# Design review: a minibinder against a MazG pyrophosphohydrolase domain

The starting design is a 90-residue helical minibinder. Its target is the putative catalytic core domain-containing protein of the MazG NTP pyrophosphohydrolase family from Dolichocephalovirinae, possibly just one domain of it.

Target sequence: MGGLQQRLWLWFHAAFGGRWSTPQDRALRVLEEAVELAQAVGIIRGVALHMVDHVYDRPPGEPLQELAGVFNTVLLTAQSMGVDAEQAGEHELQQAWGRIDEIRAKQADKVML

Starting binder sequence: SEEEFYNAVFSPPDSFMDNIDFEDKENVELMAEFLLYLRKKFKEKGEKYTKEEVIADMREAYDKKKDRLKASPNLEKAFDEWLEELKKIQ

Predicted complex (target, then binder):
Amino acid sequence: MGGLQQRLWLWFHAAFGGRWSTPQDRALRVLEEAVELAQAVGIIRGVALHMVDHVYDRPPGEPLQELAGVFNTVLLTAQSMGVDAEQAGEHELQQAWGRIDEIRAKQADKVML
Amino acid sequence: SEEEFYNAVFSPPDSFMDNIDFEDKENVELMAEFLLYLRKKFKEKGEKYTKEEVIADMREAYDKKKDRLKASPNLEKAFDEWLEELKKIQ
């Protein structure tokens, strides 16, 4: 697992040059992906919105503990789907390298012309 | 296969990556530059870019950056092993 984390971080810096790299930036992206996963497996909008209210009705937990919870529940979700989460992540990273020129070009278009 | 080889170039193995401190910003930038350089070469040369040329370009790019990488003493050996594994891909 640490190896995929390092390779993802390398790809991310190659694509964005260190932009969008704060813990808040990355956690917001985790939230977006989690909502997309929920939608893809059939969780409807009303349930997702209720969950947001349920969470924010409580004081925030500790960041490291919450990070660990996200990681572990992703692995449990993968198990329930019958997939290998690490293999899926490695495959997606291979595809992301194939898209990196398009990603970098979109950022450069605002500066070059 | 060509796809298998390409993917292996852009997935540095754990044995190599473990020698580099990725909390060091300069290390991350140097390694990103290394992979971006190779990506550019693949785009420019296309089908004409042979396995042997890729490996030679990897060695050259690594040699230019290795003294600035803050890494464990085993970095060179791990890089050599990575290149040997790439040579085995058909």

The structures and binding effects described here come from prediction, so they are plausible estimates rather than measurements.

The binder lies across two helical stretches of the target. On one, binder Pro12, Asp14 and Met17 gather around target Arg7, while Met17, Phe22, Met31 and Leu35 cover target Leu10. The binder's third helix runs from target His13 and Ala14 to the other stretch, where binder Phe10 and Leu35 meet target Trp97, and binder Arg39 and Lys43 form salt bridges with target Asp101.

All swaps are in the binder. Each variant is built on and compared with the running best, initially the starting design, and its swaps carry forward only where stated.

## Lysine in place of Phe10, alanine in place of Val28, aspartate in place of Lys43

With these swaps in the first and third helices, predicted affinity falls sharply. The complex cannot be modelled reliably, so the new contacts are unknown. The variant removes a ring from target Trp97, shortens the side chain at target His13 and puts an acid near target Asp101. Any of these could contribute.

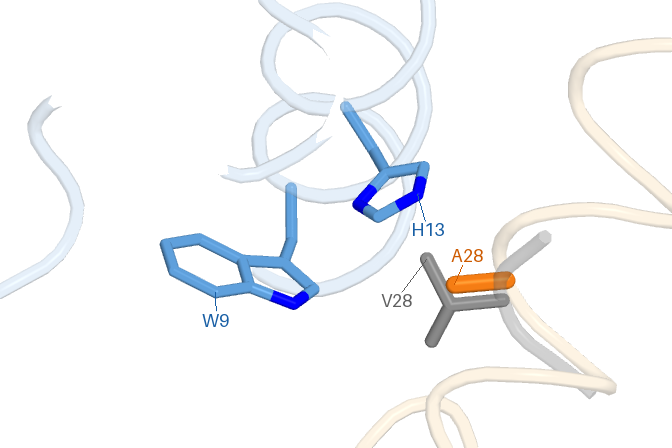
Alanine in place of binder Val28 near target Trp9 and His13, with the old side chain gray, the new one orange and target residues blue. Each close-up shows one of several predicted models, with close polar atoms joined by dashes; the description keeps to bonds found in a majority of the models.

## Alanine in place of Glu23, lysine in place of Glu60

These swaps, in a loop and the fourth helix, leave predicted affinity about level. Neither position touches the target consistently before or after, which probably explains why the change in charge matters so little.

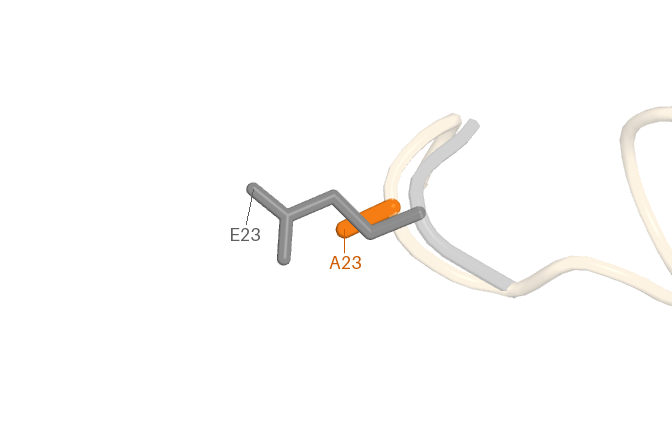
Alanine in place of binder Glu23, with no target residue close enough to draw.

## Leucine in place of Val28, asparagine in place of Leu35

This pair of third-helix swaps is computed to be unfavorable. Leu28 reaches beyond target His13 to Trp9 and Leu10, but Asn35 gives up target Leu10 and keeps only Trp97. Binder Phe10 also loses its backbone hydrogen bond to target Trp97. A polar amide between hydrophobic target residues is the likelier liability, though neither swap is tested alone.

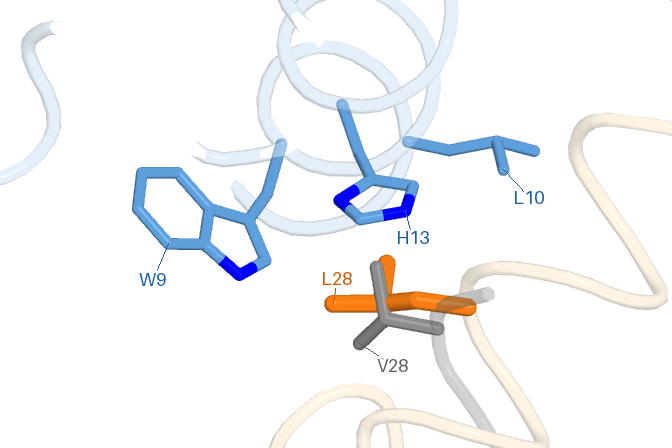
Leucine in place of binder Val28, beside target Trp9, Leu10 and His13.

## Isoleucine in place of Leu35

Predicted affinity is far lower with this single swap in the third helix. Leucine spans target Leu10 and Trp97, whereas the isoleucine variant finds no dependable binding position. The two side chains are equal in size and both hydrophobic, so shape is the probable cause: isoleucine branches next to the backbone and may crowd the helix or miss that span.

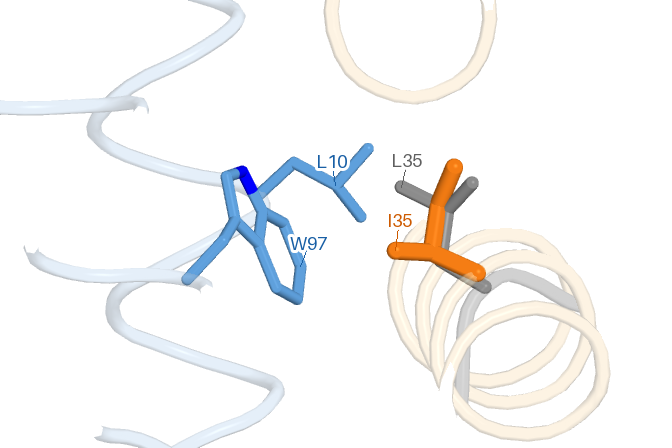
Isoleucine in place of binder Leu35, with target Leu10 and Trp97.

## Phenylalanine in place of Leu36

With phenylalanine at this third-helix position, the design is expected to be a weaker binder. Leucine touches target Ala14 and Arg104, while the ring trades Ala14 for Ile100. Binder Ser11 and Arg39 find new hydrogen bonds, but the backbones of binder Phe10 and Pro12 lose theirs to target Trp97 and Arg7. The ring may shift the binder without offering a polar group to the charged residues nearby.

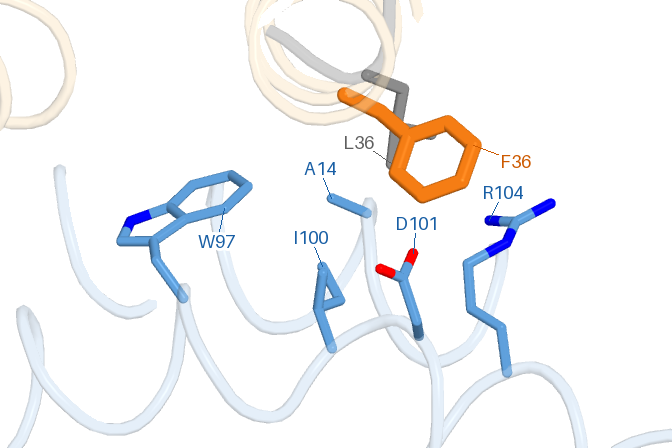
Phenylalanine in place of binder Leu36, among target Ala14, Ile100, Asp101 and Arg104.

## Valine in place of Leu36

Predicted affinity falls with valine at this site. It still meets target Ala14 and Arg104, but binder Lys40 now lies close to that arginine. Repulsion between the positive charges, or a looser fit from the shorter side chain, could account for the loss.

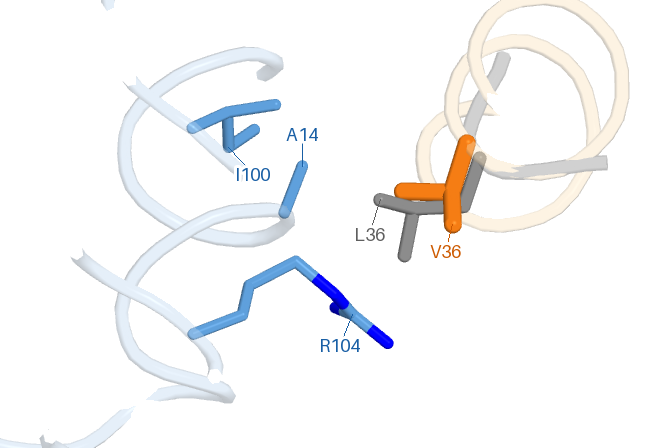
Valine in place of binder Leu36, near target Ala14, Ile100 and Arg104.

## Tryptophan in place of Phe10

This first-helix swap is computed to be unfavorable. The larger ring still rests against target Trp97, but the backbone hydrogen bond to that residue disappears. Other variants lose this bond at no evident cost, so the extra bulk may be the greater problem.

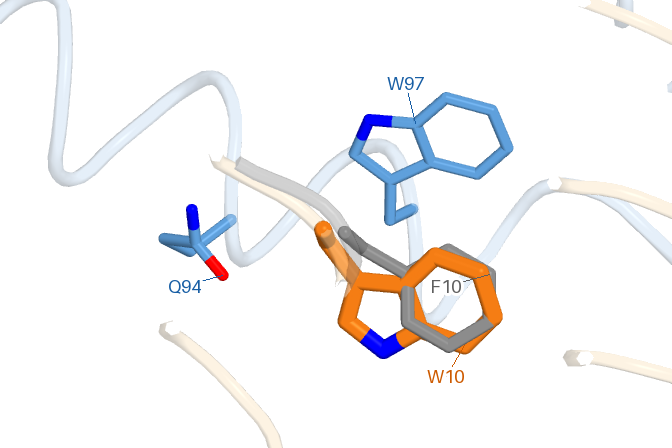
Tryptophan in place of binder Phe10, beside target Gln94 and Trp97.

## Methionine in place of Lys43

Predicted affinity is essentially unchanged by this swap late in the third helix. The salt bridge to target Asp101 gives way to a glancing contact, and binder Phe10 loses its backbone hydrogen bond to target Trp97. The bridge seems dispensable, perhaps because binder Arg39 already pairs with the same aspartate.

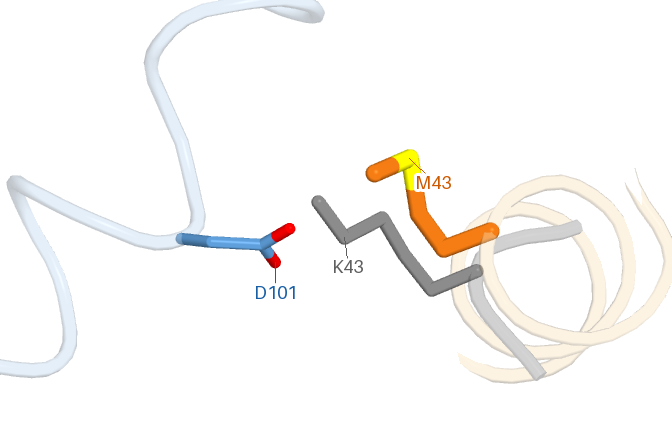
Methionine in place of binder Lys43, next to target Asp101.

## Isoleucine in place of Asn7, serine in place of Val28

With these swaps in the first and third helices, the variant is expected to be a much weaker binder. Position 7 still touches target Gln94 and position 28 still touches target His13, so the contacts do not explain the drop. Serine offers less hydrophobic surface than valine, but its share of the loss is unknown.

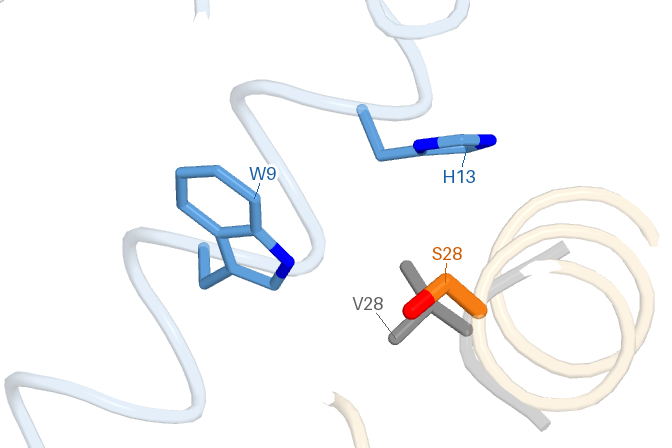
Serine in place of binder Val28, near target Trp9 and His13.

## Alanine in place of Pro12, arginine in place of Val28, valine in place of Leu35

Predicted affinity falls steeply with this loop swap and pair of third-helix swaps, and no trustworthy complex emerges. The loop at target Arg7 loses proline's rigidity, and a long charged side chain replaces the valine at target His13. Position 35 again branches next to the backbone, which may repeat isoleucine's difficulty there.

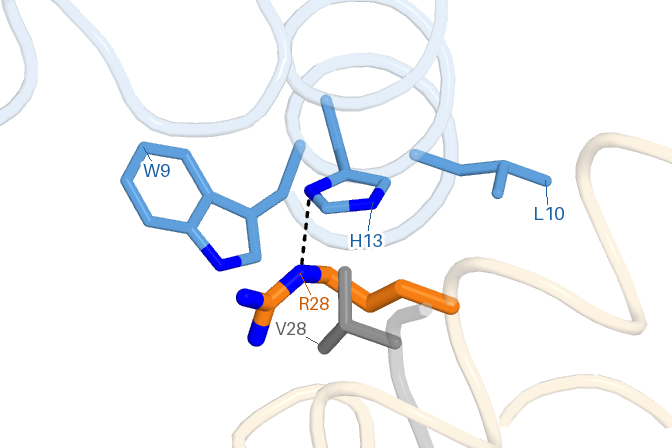
Arginine in place of binder Val28, with target Trp9, Leu10 and His13.

## Isoleucine in place of Val28

Predicted affinity rises with this third-helix swap, and the variant becomes the running best. Valine touches only target His13, whereas isoleucine also reaches Trp9 and Leu10. Its extra carbon probably fills space against these rings and the leucine. The earlier Leu28 reaches the same residues, which suggests that Asn35 is what holds that variant back.

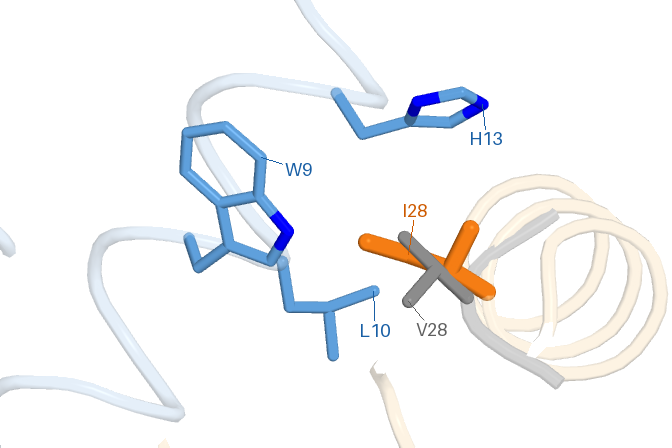
Isoleucine in place of binder Val28, against target Trp9, Leu10 and His13.

## Lysine in place of Met17

This second-helix swap is computed to be strongly unfavorable. Methionine lies against target Gln6, Arg7 and Leu10, but with lysine the binder's placement becomes uncertain. Although similar in length, lysine brings a positive charge beside an arginine and a hydrophobic patch, and probably suits neither.

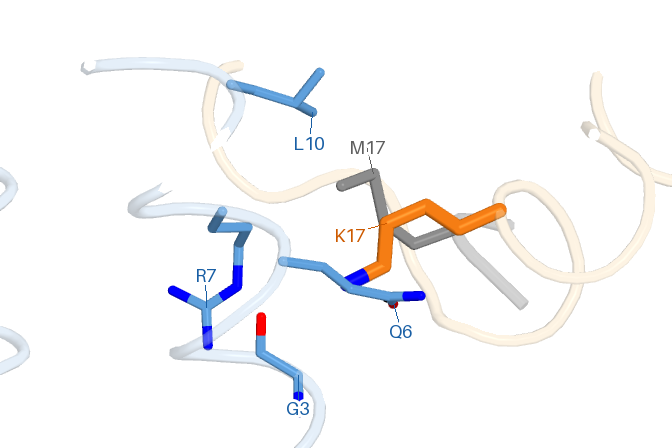
Lysine in place of binder Met17, near target Gly3, Gln6, Arg7 and Leu10.

## Methionine in place of Phe10, tyrosine in place of Leu36

Predicted affinity is higher with these swaps in the first and third helices, and both join Ile28 in the running best. Met10 keeps the contact with target Trp97. Tyr36 leaves target Ala14, lies against Ile100 and Arg104, and hydrogen bonds to Asp101 and Arg104. Meanwhile binder Arg39 loses its salt bridge to target Asp101, and binder Ser11 gains a hydrogen bond to target Gln94.

Since phenylalanine at 36 lowers predicted affinity, tyrosine's hydroxyl is a plausible source of the gain, but Met10 may contribute too.

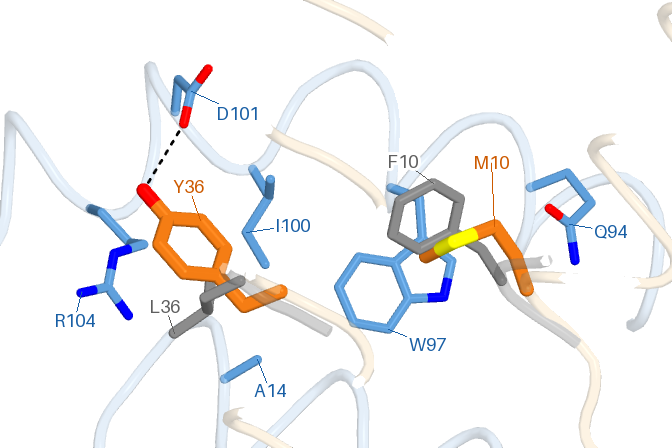
Tyrosine in place of binder Leu36 and methionine in place of Phe10, with target Trp97, Ile100, Asp101 and Arg104.

## Glutamine in place of Met10, phenylalanine in place of Tyr36

Changing both positions again gives a far lower predicted affinity. Phe36 stays against target Ile100 and Arg104 but, lacking the hydroxyl, cannot hydrogen bond to Asp101 or Arg104. Gln10 still meets target Trp97, now with a more polar side chain. The result fits a role for the hydroxyl without isolating it.

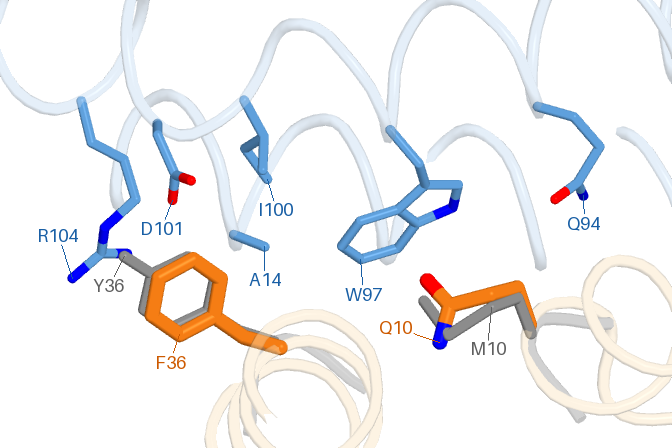
Phenylalanine in place of binder Tyr36 and glutamine in place of Met10, with target Trp97, Ile100, Asp101 and Arg104.

## Asparagine in place of Asp18, histidine in place of Arg39, glycine in place of Asn74

These swaps, in the second, third and fifth helices, are together computed to be favorable, and all enter the running best. Arg39 touches target Trp97 and hydrogen bonds to its backbone. His39 instead lies against target Trp97 and Ile100 and hydrogen bonds to Asp101, so a compact polar ring may suit this mixed surface.

Asn18 only grazes target Gln6, position 74 remains without a steady contact, and binder Ser11 moves its hydrogen bond from target Gln94 to Arg7. Histidine is the likeliest contributor, though it is not tested alone.

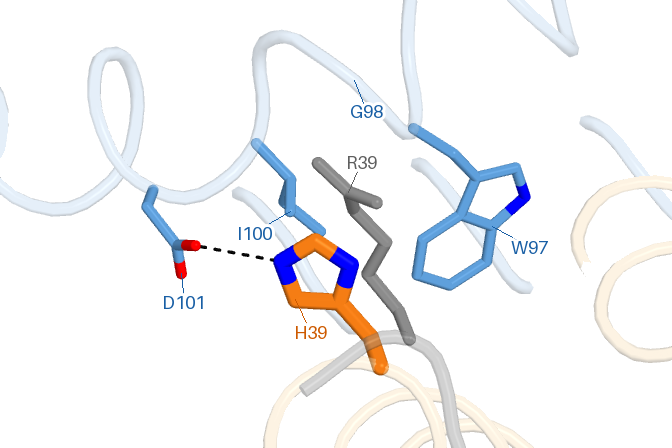
Histidine in place of binder Arg39, among target Trp97, Gly98, Ile100 and Asp101.

## Lysine in place of Pro13, isoleucine in place of Asp14, serine in place of Phe22

Predicted affinity falls with these swaps in and around the second helix. Position 13 has no lasting target contact either way. Ile14 trades the salt bridge with target Arg7 for contact with Gly2 and Gly3, and binder Ser11 and Pro12 also lose their hydrogen bonds to that arginine. Ser22 only brushes target Trp9, where phenylalanine covers Gln6, Trp9 and Leu10. Both the lost polar network and the lost cover probably matter.

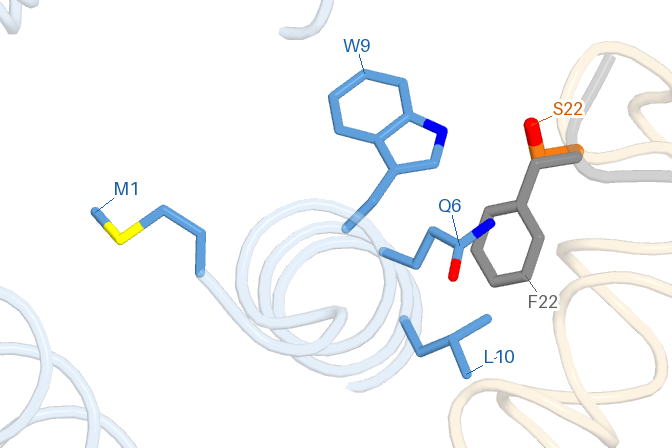
Serine in place of binder Phe22, near target Met1, Gln6, Trp9 and Leu10.

## Tryptophan in place of Tyr6, tyrosine in place of Met17, arginine in place of Ile28

With a swap in each of the first three helices, this variant is expected to be a far weaker binder, and its position on the target is unresolved. Tyr6 only skims target Trp97 and Gly98, but Met17 and Ile28 both sit on target Leu10. A rigid ring and a charged side chain may fit poorly there, though the effects cannot be separated.

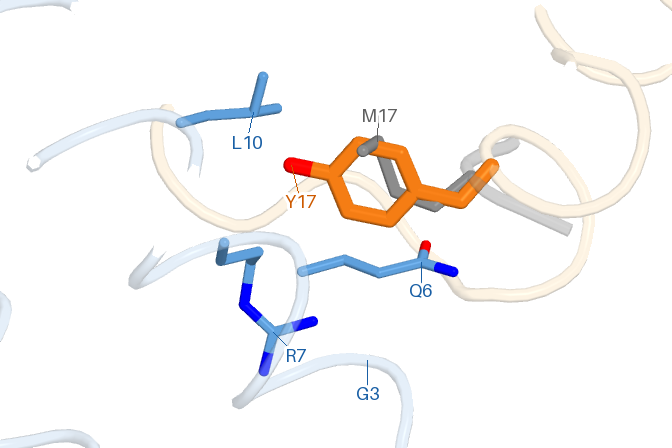
Tyrosine in place of binder Met17, with target Gly3, Gln6, Arg7 and Leu10.

## Asparagine in place of Met10, leucine in place of Met31, threonine in place of Tyr36

These swaps in the first and third helices are computed to be highly unfavorable. Asn10 still touches target Trp97, and Leu31 keeps the contact with target Leu10. Thr36 only just reaches target Ala14 and Arg104, giving up tyrosine's contact with Ile100 and its hydrogen bonds to Asp101 and Arg104. Threonine's hydroxyl is presumably too close to the backbone to substitute, and the polar Asn10 may add to the loss.

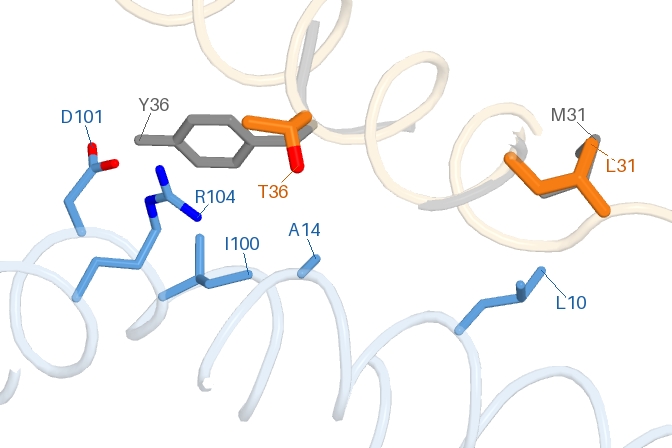
Threonine in place of binder Tyr36 and leucine in place of Met31, with target Leu10, Ala14, Asp101 and Arg104.

## The final design

The best design overall carries Met10, Asn18, Ile28, Tyr36, His39 and Gly74. Its predicted affinity is far higher than that of the starting design, and its interface is modelled with confidence.

Final binder sequence: SEEEFYNAVMSPPDSFMNNIDFEDKENIELMAEFLYYLHKKFKEKGEKYTKEEVIADMREAYDKKKDRLKASPGLEKAFDEWLEELKKIQ

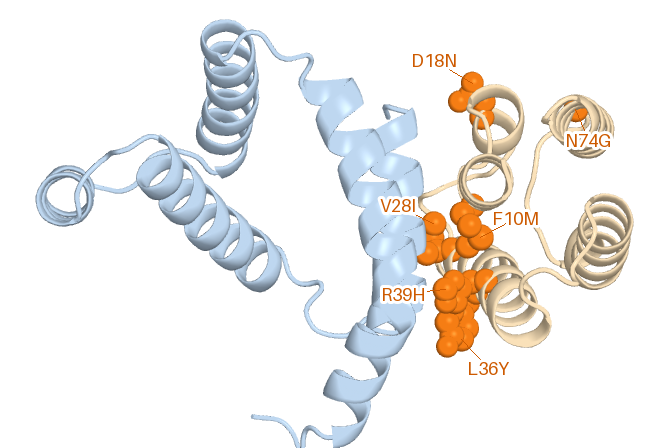
The final complex, with the target pale blue, the binder pale orange and side chains that differ from the start as orange spheres.

## What this target wants from a binder

The predictions favor hydrophobic cover over target Leu10 and its neighbors Trp9 and His13, supplied by binder Met17, Phe22, Ile28, Met31 and Leu35. Single swaps support isoleucine over valine at 28, leucine over isoleucine at 35 and methionine over lysine at 17. Against target Trp97, binder position 10 appears to suit methionine or phenylalanine.

Around target Ile100, Asp101 and Arg104, the predictions favor rings that can also hydrogen bond, namely binder Tyr36 and His39, although both arrive with other swaps. At target Arg7, they favor keeping binder Asp14 and the Ser11–Pro12 loop, again on evidence from combined swaps. The binder's salt bridge from Lys43 appears optional.

The predictions argue against branching next to the backbone at binder position 35, tryptophan at 10, and phenylalanine or a short side chain at 36. Every variant that puts a charged or small polar side chain at 10, 17, 22, 28 or 35 also has lower predicted affinity, though most of those carry other swaps too.